User: The target is a secreted protein from Pseudomonadota.

Target sequence: MKKLIVALFIGAAAVSAHASEYGCKVLLCLANPASNGGPKGVSECVPPIDQLYHDLSKGRPFPTCDLADGNDGSSYARQVYDPYDPCPAPLQPAARGSSVVQGQKKTGGNKPEWWGGDGSYTLSGQPQVSESQSDYGNSSGARACVGKSVGSYTVGSYDSSDTVDVFDKVVWQPAQNPRAIDVFIDNTWQQRVRW

Starting binder: SKMLKMLLLFLKSVEKLHPWVFKLFASLMIRHIEKRAKKSKGSKERIEQLKKIKNKKFSNPEEIKKAKEILEKILKEED

A model of the two together, with the target as the first chain:
Amino acid sequence: MKKLIVALFIGAAAVSAHASEYGCKVLLCLANPASNGGPKGVSECVPPIDQLYHDLSKGRPFPTCDLADGNDGSSYARQVYDPYDPCPAPLQPAARGSSVVQGQKKTGGNKPEWWGGDGSYTLSGQPQVSESQSDYGNSSGARACVGKSVGSYTVGSYDSSDTVDVFDKVVWQPAQNPRAIDVFIDNTWQQRVRW
Amino acid sequence: SKMLKMLLLFLKSVEKLHPWVFKLFASLMIRHIEKRAKKSKGSKERIEQLKKIKNKKFSNPEEIKKAKEILEKILKEED
Repeated sequence: MKKLIVALFIGAAAVSAHASEYGCKVLLCLANPASNGGPKGVSECVPPIDQLYHDLSKGRPFPTCDLADGNDGSSYARQVYDPYDPCPAPLQPAARGSSVVQGQKKTGGNKPEWWGGDGSYTLSGQPQVSESQSDYGNSSGARACVGKSVGSYTVGSYDSSDTVDVFDKVVWQPAQNPRAIDVFIDNTWQQRVRW
Repeated sequence: SKMLKMLLLFLKSVEKLHPWVFKLFASLMIRHIEKRAKKSKGSKERIEQLKKIKNKKFSNPEEIKKAKEILEKILKEED
């Protein structure tokens, strides 16, 4: 995060010379999704992308493409430091540290038992903690992307109870290498390239 | 210009280009043509063709090949 601010400041100084062709190649190459071989899936892209990653690892500025300015051309790339991909629309990230499971409320008036996690619910799998902390406050666990809340239930004892939140849809995203580049085409996020 | 030659070389070297890249390519071309100090004959028509490619949803390899041919023609005409 703080490195990105410094890199952006340095980047303005380095770009003015001959970066236009380089920056435009980089942007075009970064737009290639992993399903199509990723940023280096096209042989013409290997040299400029290798140079990009080398320059970024040295703290050098992110190159720009003069043709892709965000003024009315809403296509660009930017560095981010985030171990998770954006949640697929329309899902939203669950609260950090919350216990999350996919399920649906049972139909009918037969809510006889409060004695199980699936008493009022039909669950798909087991509850997990979103962005669980593995070390002193660092999130290293998967993040839940959730749909609509269906309800919640409590597990545990009187002195150690936890709430499990039930959603109609849950997609789990693993924590990944946080050094990444977001690519936007026409103001729309297309992908996050991890490098 | 160097930019148009670079774009043409990039396009020719790529046999399999994803629709996202085509959309981005068209957006860059539109901006380039609009920013030129001197417009060539037919530039307005080429911008309209680029807008069609930019907004197209590709559903098969034939559409991708056809779009690539159109982009190559536009690049040569603008160069």

Structures and binding effects here are all predictions from scoring modelled interfaces, not measurements.

What happens with H18->S and L24->N in the binder?

Expert: This mutant ranks far lower. In the starting design, loop residue H18 rests against target P33 and N36, and L24 in helix 2 meets target L27 and L28. The model cannot place the mutant reliably. Polar asparagine probably suits those leucines poorly, but the two effects are inseparable.

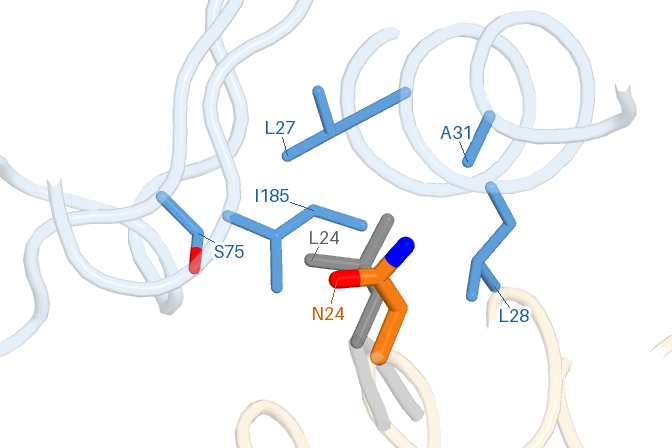
L24->N on the earlier pose near target L27 and L28, with the old side chain gray, the new orange and target residues blue. Dashes in these pictures mark polar contacts in a single prediction; the description keeps to bonds found in a majority of the models.

User: What about S13->G, in helix 1?

Expert: The calculation favors it, so it becomes the parent sequence. Serine lies against target E44, whereas glycine only grazes target V42. Binder L9 takes up E44, F10 reaches V42 and W20 gains target I185, while a few other contacts lapse. Removing the side chain may let its neighbors settle better.

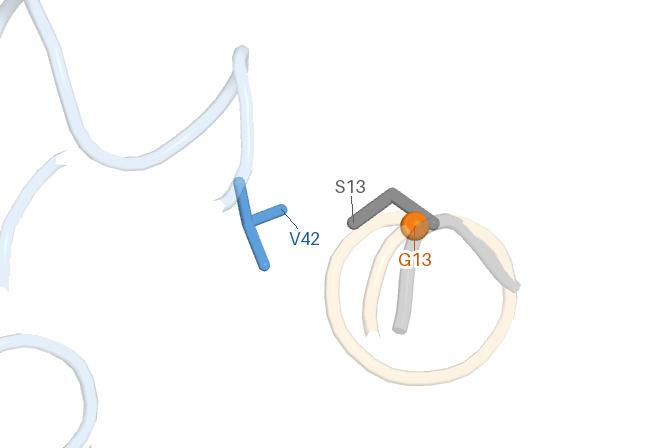
S13->G beside target V42, with the old binder laid onto the new pose.

User: And V14->M with K23->W?

Expert: The modelled interface deteriorates. Loop residue V14 brushes target N32, N36 and V42, but methionine finds no lasting partner. K23 in helix 2 touches target I185 and forms a salt bridge with target D186. Tryptophan instead meets target L67 and N71 as the binder moves. Losing the charge pair plausibly contributes.

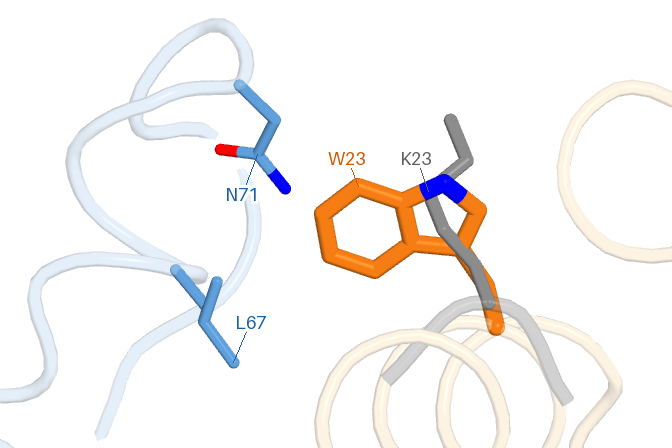
K23->W with target L67 and N71, shown in the new pose.

User: How does K54->R fare?

Expert: It is strongly disfavored. In this parent, K54 in helix 3 forms a salt bridge with target D69. Arginine keeps the charge but holds no consistent contact, and the binder slips, losing its hold on target C24, C45 and N36. Charge alone seems insufficient.

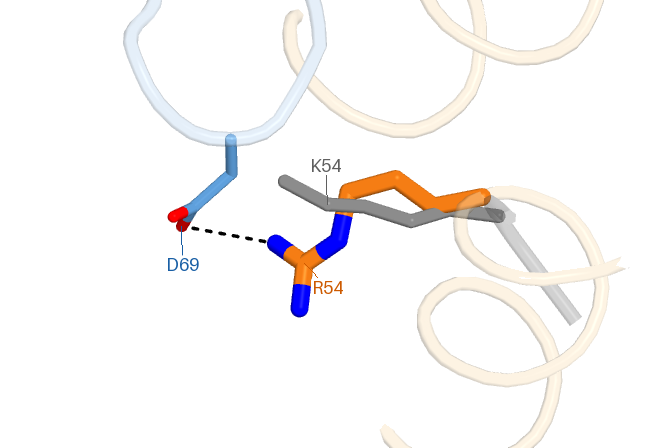
K54->R and target D69, shown in the new pose.

User: What does K23->N do?

Expert: The mutant is less likely to bind, by the model. Short, neutral asparagine loses both target I185 and the salt bridge to target D186. The binder repositions, and a new bridge from its K5 to target E44 does not compensate. As with tryptophan, lysine's reach and charge appear to be missed.

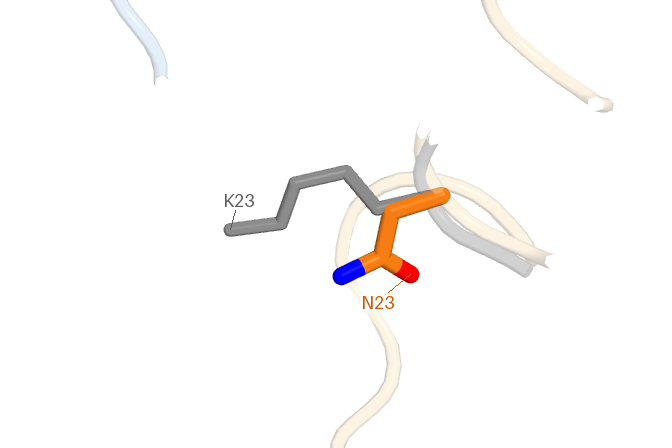
K23->N in the new pose, with no target residue close enough to draw.

User: Next, H18->P and W20->Y?

Expert: Together they rank lower. Proline keeps histidine's contact with target P33. Tyrosine, in helix 2, retains tryptophan's contacts with target I185 and Q190 and adds a hydrogen bond to the backbone of target A31. However, binder V21 loses A31 and K23 loses I185. The new bond may come at its neighbors' expense, though either substitution could be responsible.

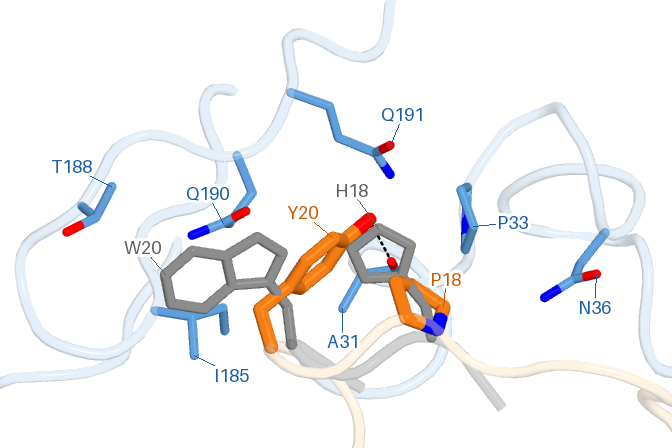
W20->Y and H18->P among target A31, P33, I185 and Q190.

User: What about K2->Q with L24->I?

Expert: The modelled interface deteriorates sharply. The binder docks differently: position 2 in helix 1 moves from the fringe of target E21 to Q190, and position 24 trades target L27 and I185 for K25, C29 and E44, keeping only L28. Isoleucine's branching near the backbone may fit the original site badly, but it is not tested alone.

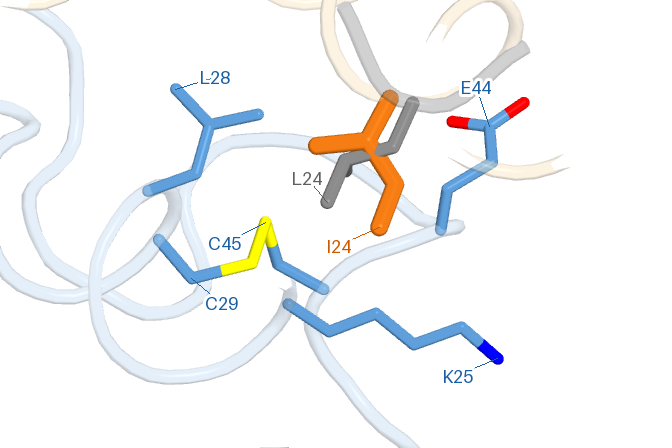
L24->I in the new pose, with target K25, L28, C29 and E44.

User: And L9->E?

Expert: It ranks much lower. L9 in helix 1 lies against target E44. Glutamate instead touches target V42 and hydrogen-bonds to S43, while the displaced binder loses contacts with target N36, A31 and I185. Repulsion from E44 could contribute, and the new hydrogen bonds do not make up the loss.

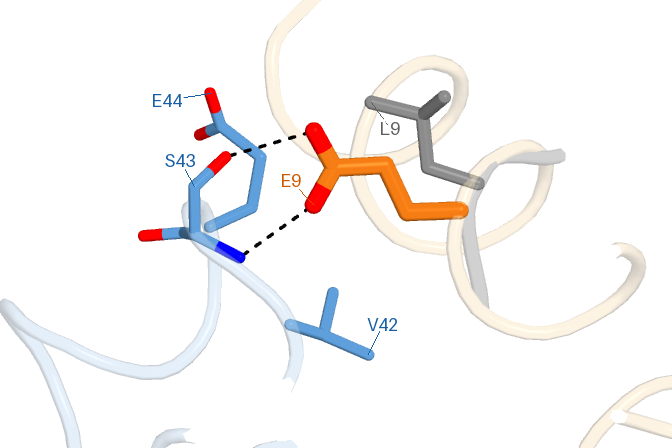
L9->E in the new pose, with target V42, S43 and E44.

User: How about L9->F plus K16->L?

Expert: By the model, binding becomes far less likely. Phenylalanine leaves target E44 for V42, and loop position 16 loses its backbone hydrogen bond to target N36. The binder slides, also breaking K23's salt bridge. Both replacements of L9 abandon E44, hinting that leucine's fit matters, although K16->L may share the blame.

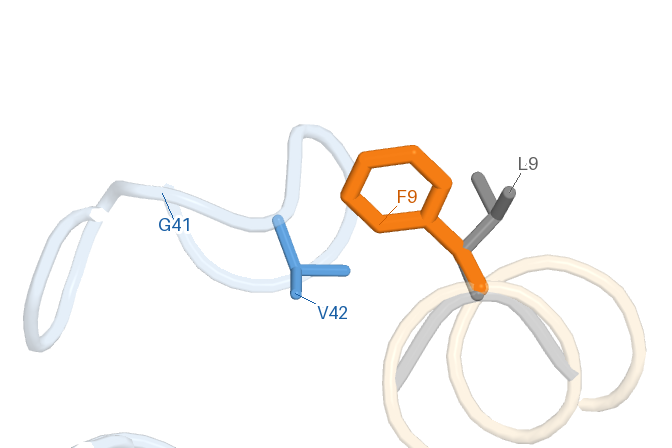
L9->F in the new pose, beside target G41 and V42.

User: What follows from L24->R and S27->T?

Expert: The calculation strongly disfavors the pair. In the parent, L24 contacts target L27, L28 and I185, and S27 in helix 2 hydrogen-bonds to target D69. No dependable placement emerges for the mutant. A charge in that hydrophobic patch is a likely problem, with threonine's share unknown.

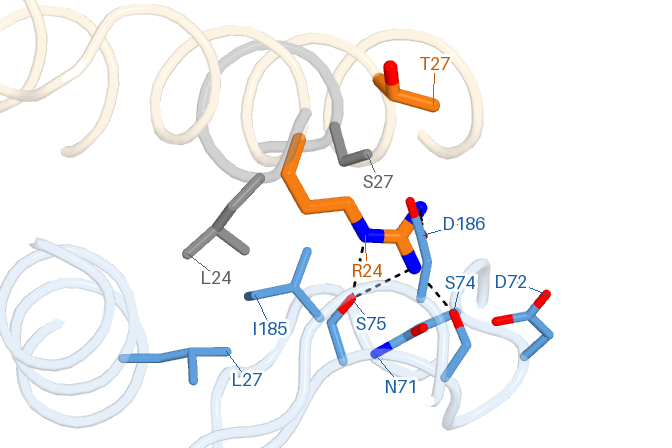
L24->R and S27->T near target L27, S75, I185 and D186.

User: And R31->S?

Expert: This mutant falls far down the ranking. R31 in helix 2 lies along target L67 and G70, while serine makes no persistent contact. Binder V21 and K23 lose contacts too, suggesting that arginine's long side chain helps seat the whole helix.

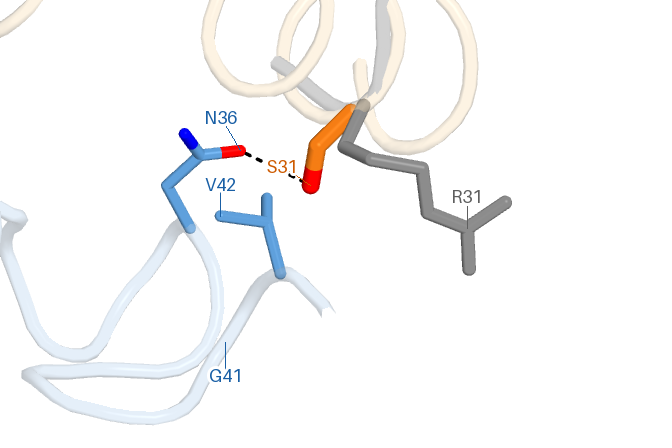
R31->S in the new pose, with target N36, G41 and V42.

User: What about V14->Y with K35->R?

Expert: The modelled interface improves, and both substitutions join S13->G in the parent sequence. Where valine makes only glancing contact, tyrosine nestles against target N32 and V42 and hydrogen-bonds to the backbone of target L28. Binder F10 trades target L28 and V42 for K25, C29 and E44. In helix 2, position 35 gives up a salt bridge to target D66 and merely skims it and L67. Tyrosine's ring and hydroxyl, which methionine lacks, look like the source of the gain, but this is not isolated.

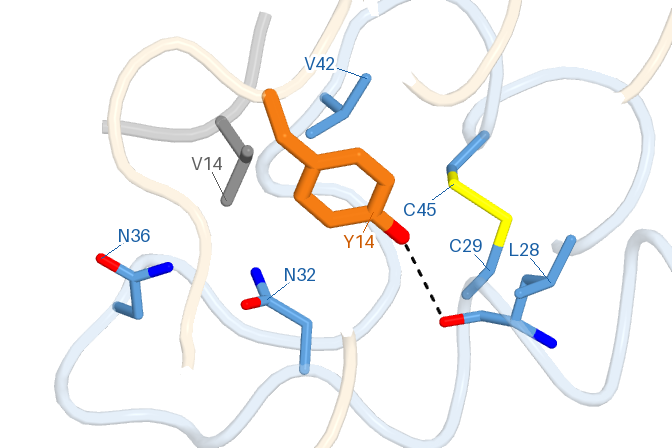
V14->Y with target L28, N32 and V42.

User: What does K16->N do?

Expert: The ranking is essentially unchanged, so the parent stays. Both residues hydrogen-bond to target N36 through the binder's backbone, which may explain why a different polar side chain is tolerated.

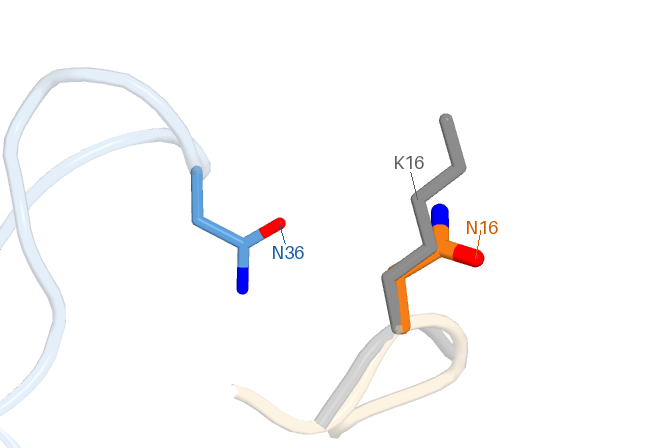
K16->N beside target N36.

User: And L24->V?

Expert: It is heavily disfavored. Valine keeps target L28 but exchanges target L27 for A68, and the binder adopts another orientation. This single substitution suggests that being hydrophobic is not enough: leucine's length and shape seem to count, consistent with every other mutant at this position.

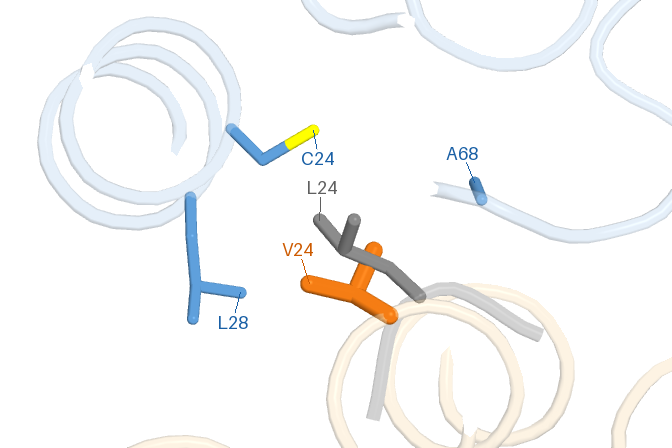
L24->V in the new pose, with target C24, L28 and A68.

User: How do S27->Q and E78->L fare?

Expert: The model makes this mutant much less likely to bind. S27 now only skirts target D186, while glutamine hydrogen-bonds to target S74 and S75. Position 78 in helix 4 stays off the interface either way. Binder F10 gains target L28 but loses P48, and V21 loses target A31 and N32. These contacts do not clearly explain so large a drop.

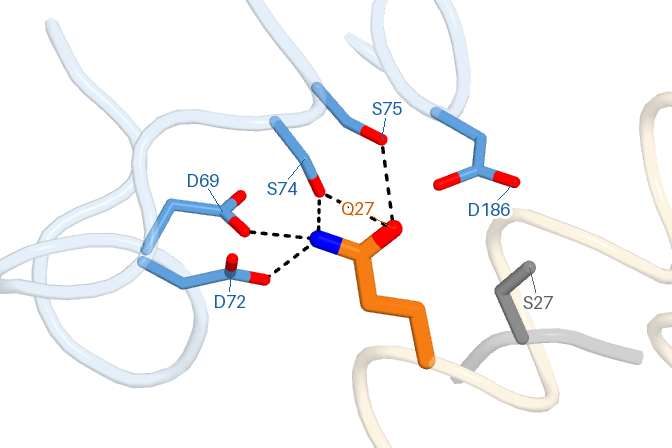
S27->Q with target S74, S75 and D186.

User: What about K54->L?

Expert: It ranks far below the parent. K54 here pairs with target D186, a salt bridge leucine cannot make, and the mutant's placement is uncertain. Taken with the arginine result, this suggests that both lysine's charge and its shape matter.

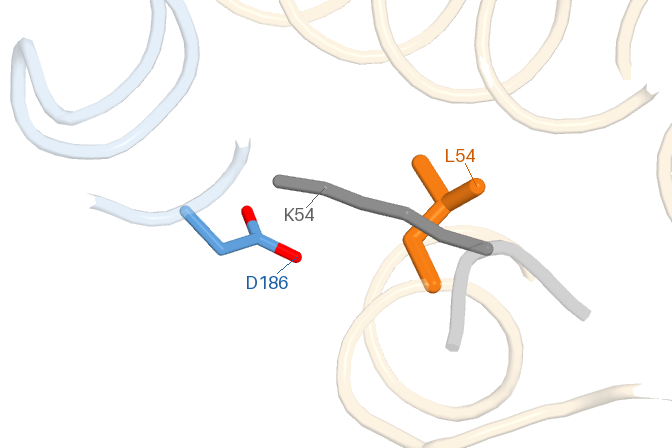
K54->L near target D186.

User: And F10->V?

Expert: It ranks about level, and the parent is kept. F10 in helix 1 spans target K25, C29, E44, C45 and P48, while valine touches only K25. Binder M3 and M6 gain contacts around target C24, perhaps offsetting the loss. A residue with many contacts can still be replaceable.

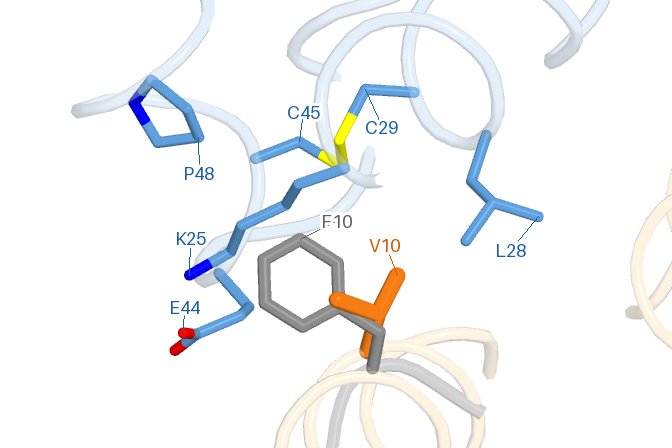
F10->V with target K25, C29, E44, C45 and P48.

User: Which design ranks highest overall, and what does this target want?

Expert: The design carrying S13->G, V14->Y and K35->R ranks far above the start, with a confidently predicted interface.

Final binder: SKMLKMLLLFLKGYEKLHPWVFKLFASLMIRHIERRAKKSKGSKERIEQLKKIKNKKFSNPEEIKKAKEILEKILKEED

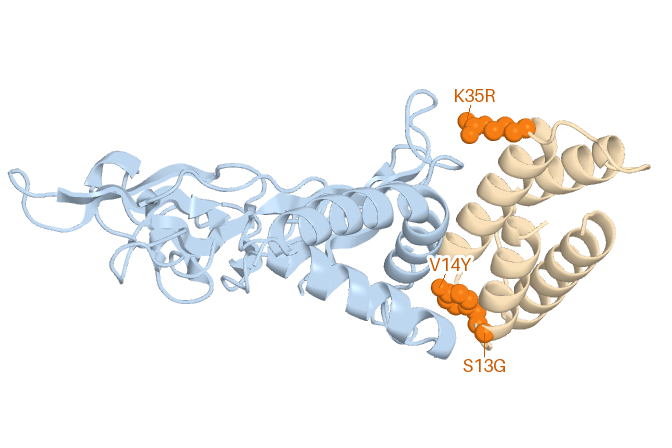
The final complex, with the target pale blue, the binder pale orange and side chains that differ from the start as orange spheres.

The predictions favor a hydrophobic center on binder helix 2, above all leucine at 24 against target L27 and L28. Binder W20, V21, F25 and L28 extend that surface, though their individual contributions are untested. Around it, the predictions favor long, positive side chains: lysines at 23 and 54 for target D186, and arginine at 31 along target L67, reaching D72.

On helix 1 and the following loop, they favor leucine at 9 beside target E44, glycine at 13 and probably tyrosine at 14, bonding to the backbone of target L28. Position 10 tolerates valine, and 16 tolerates asparagine.

They argue against polar, charged or beta-branched residues at 24, an acid at 9, shortening R31, and replacing K23 or K54, even with arginine at 54. New hydrogen bonds are no guarantee of a better predicted interface when existing contacts are lost along the way.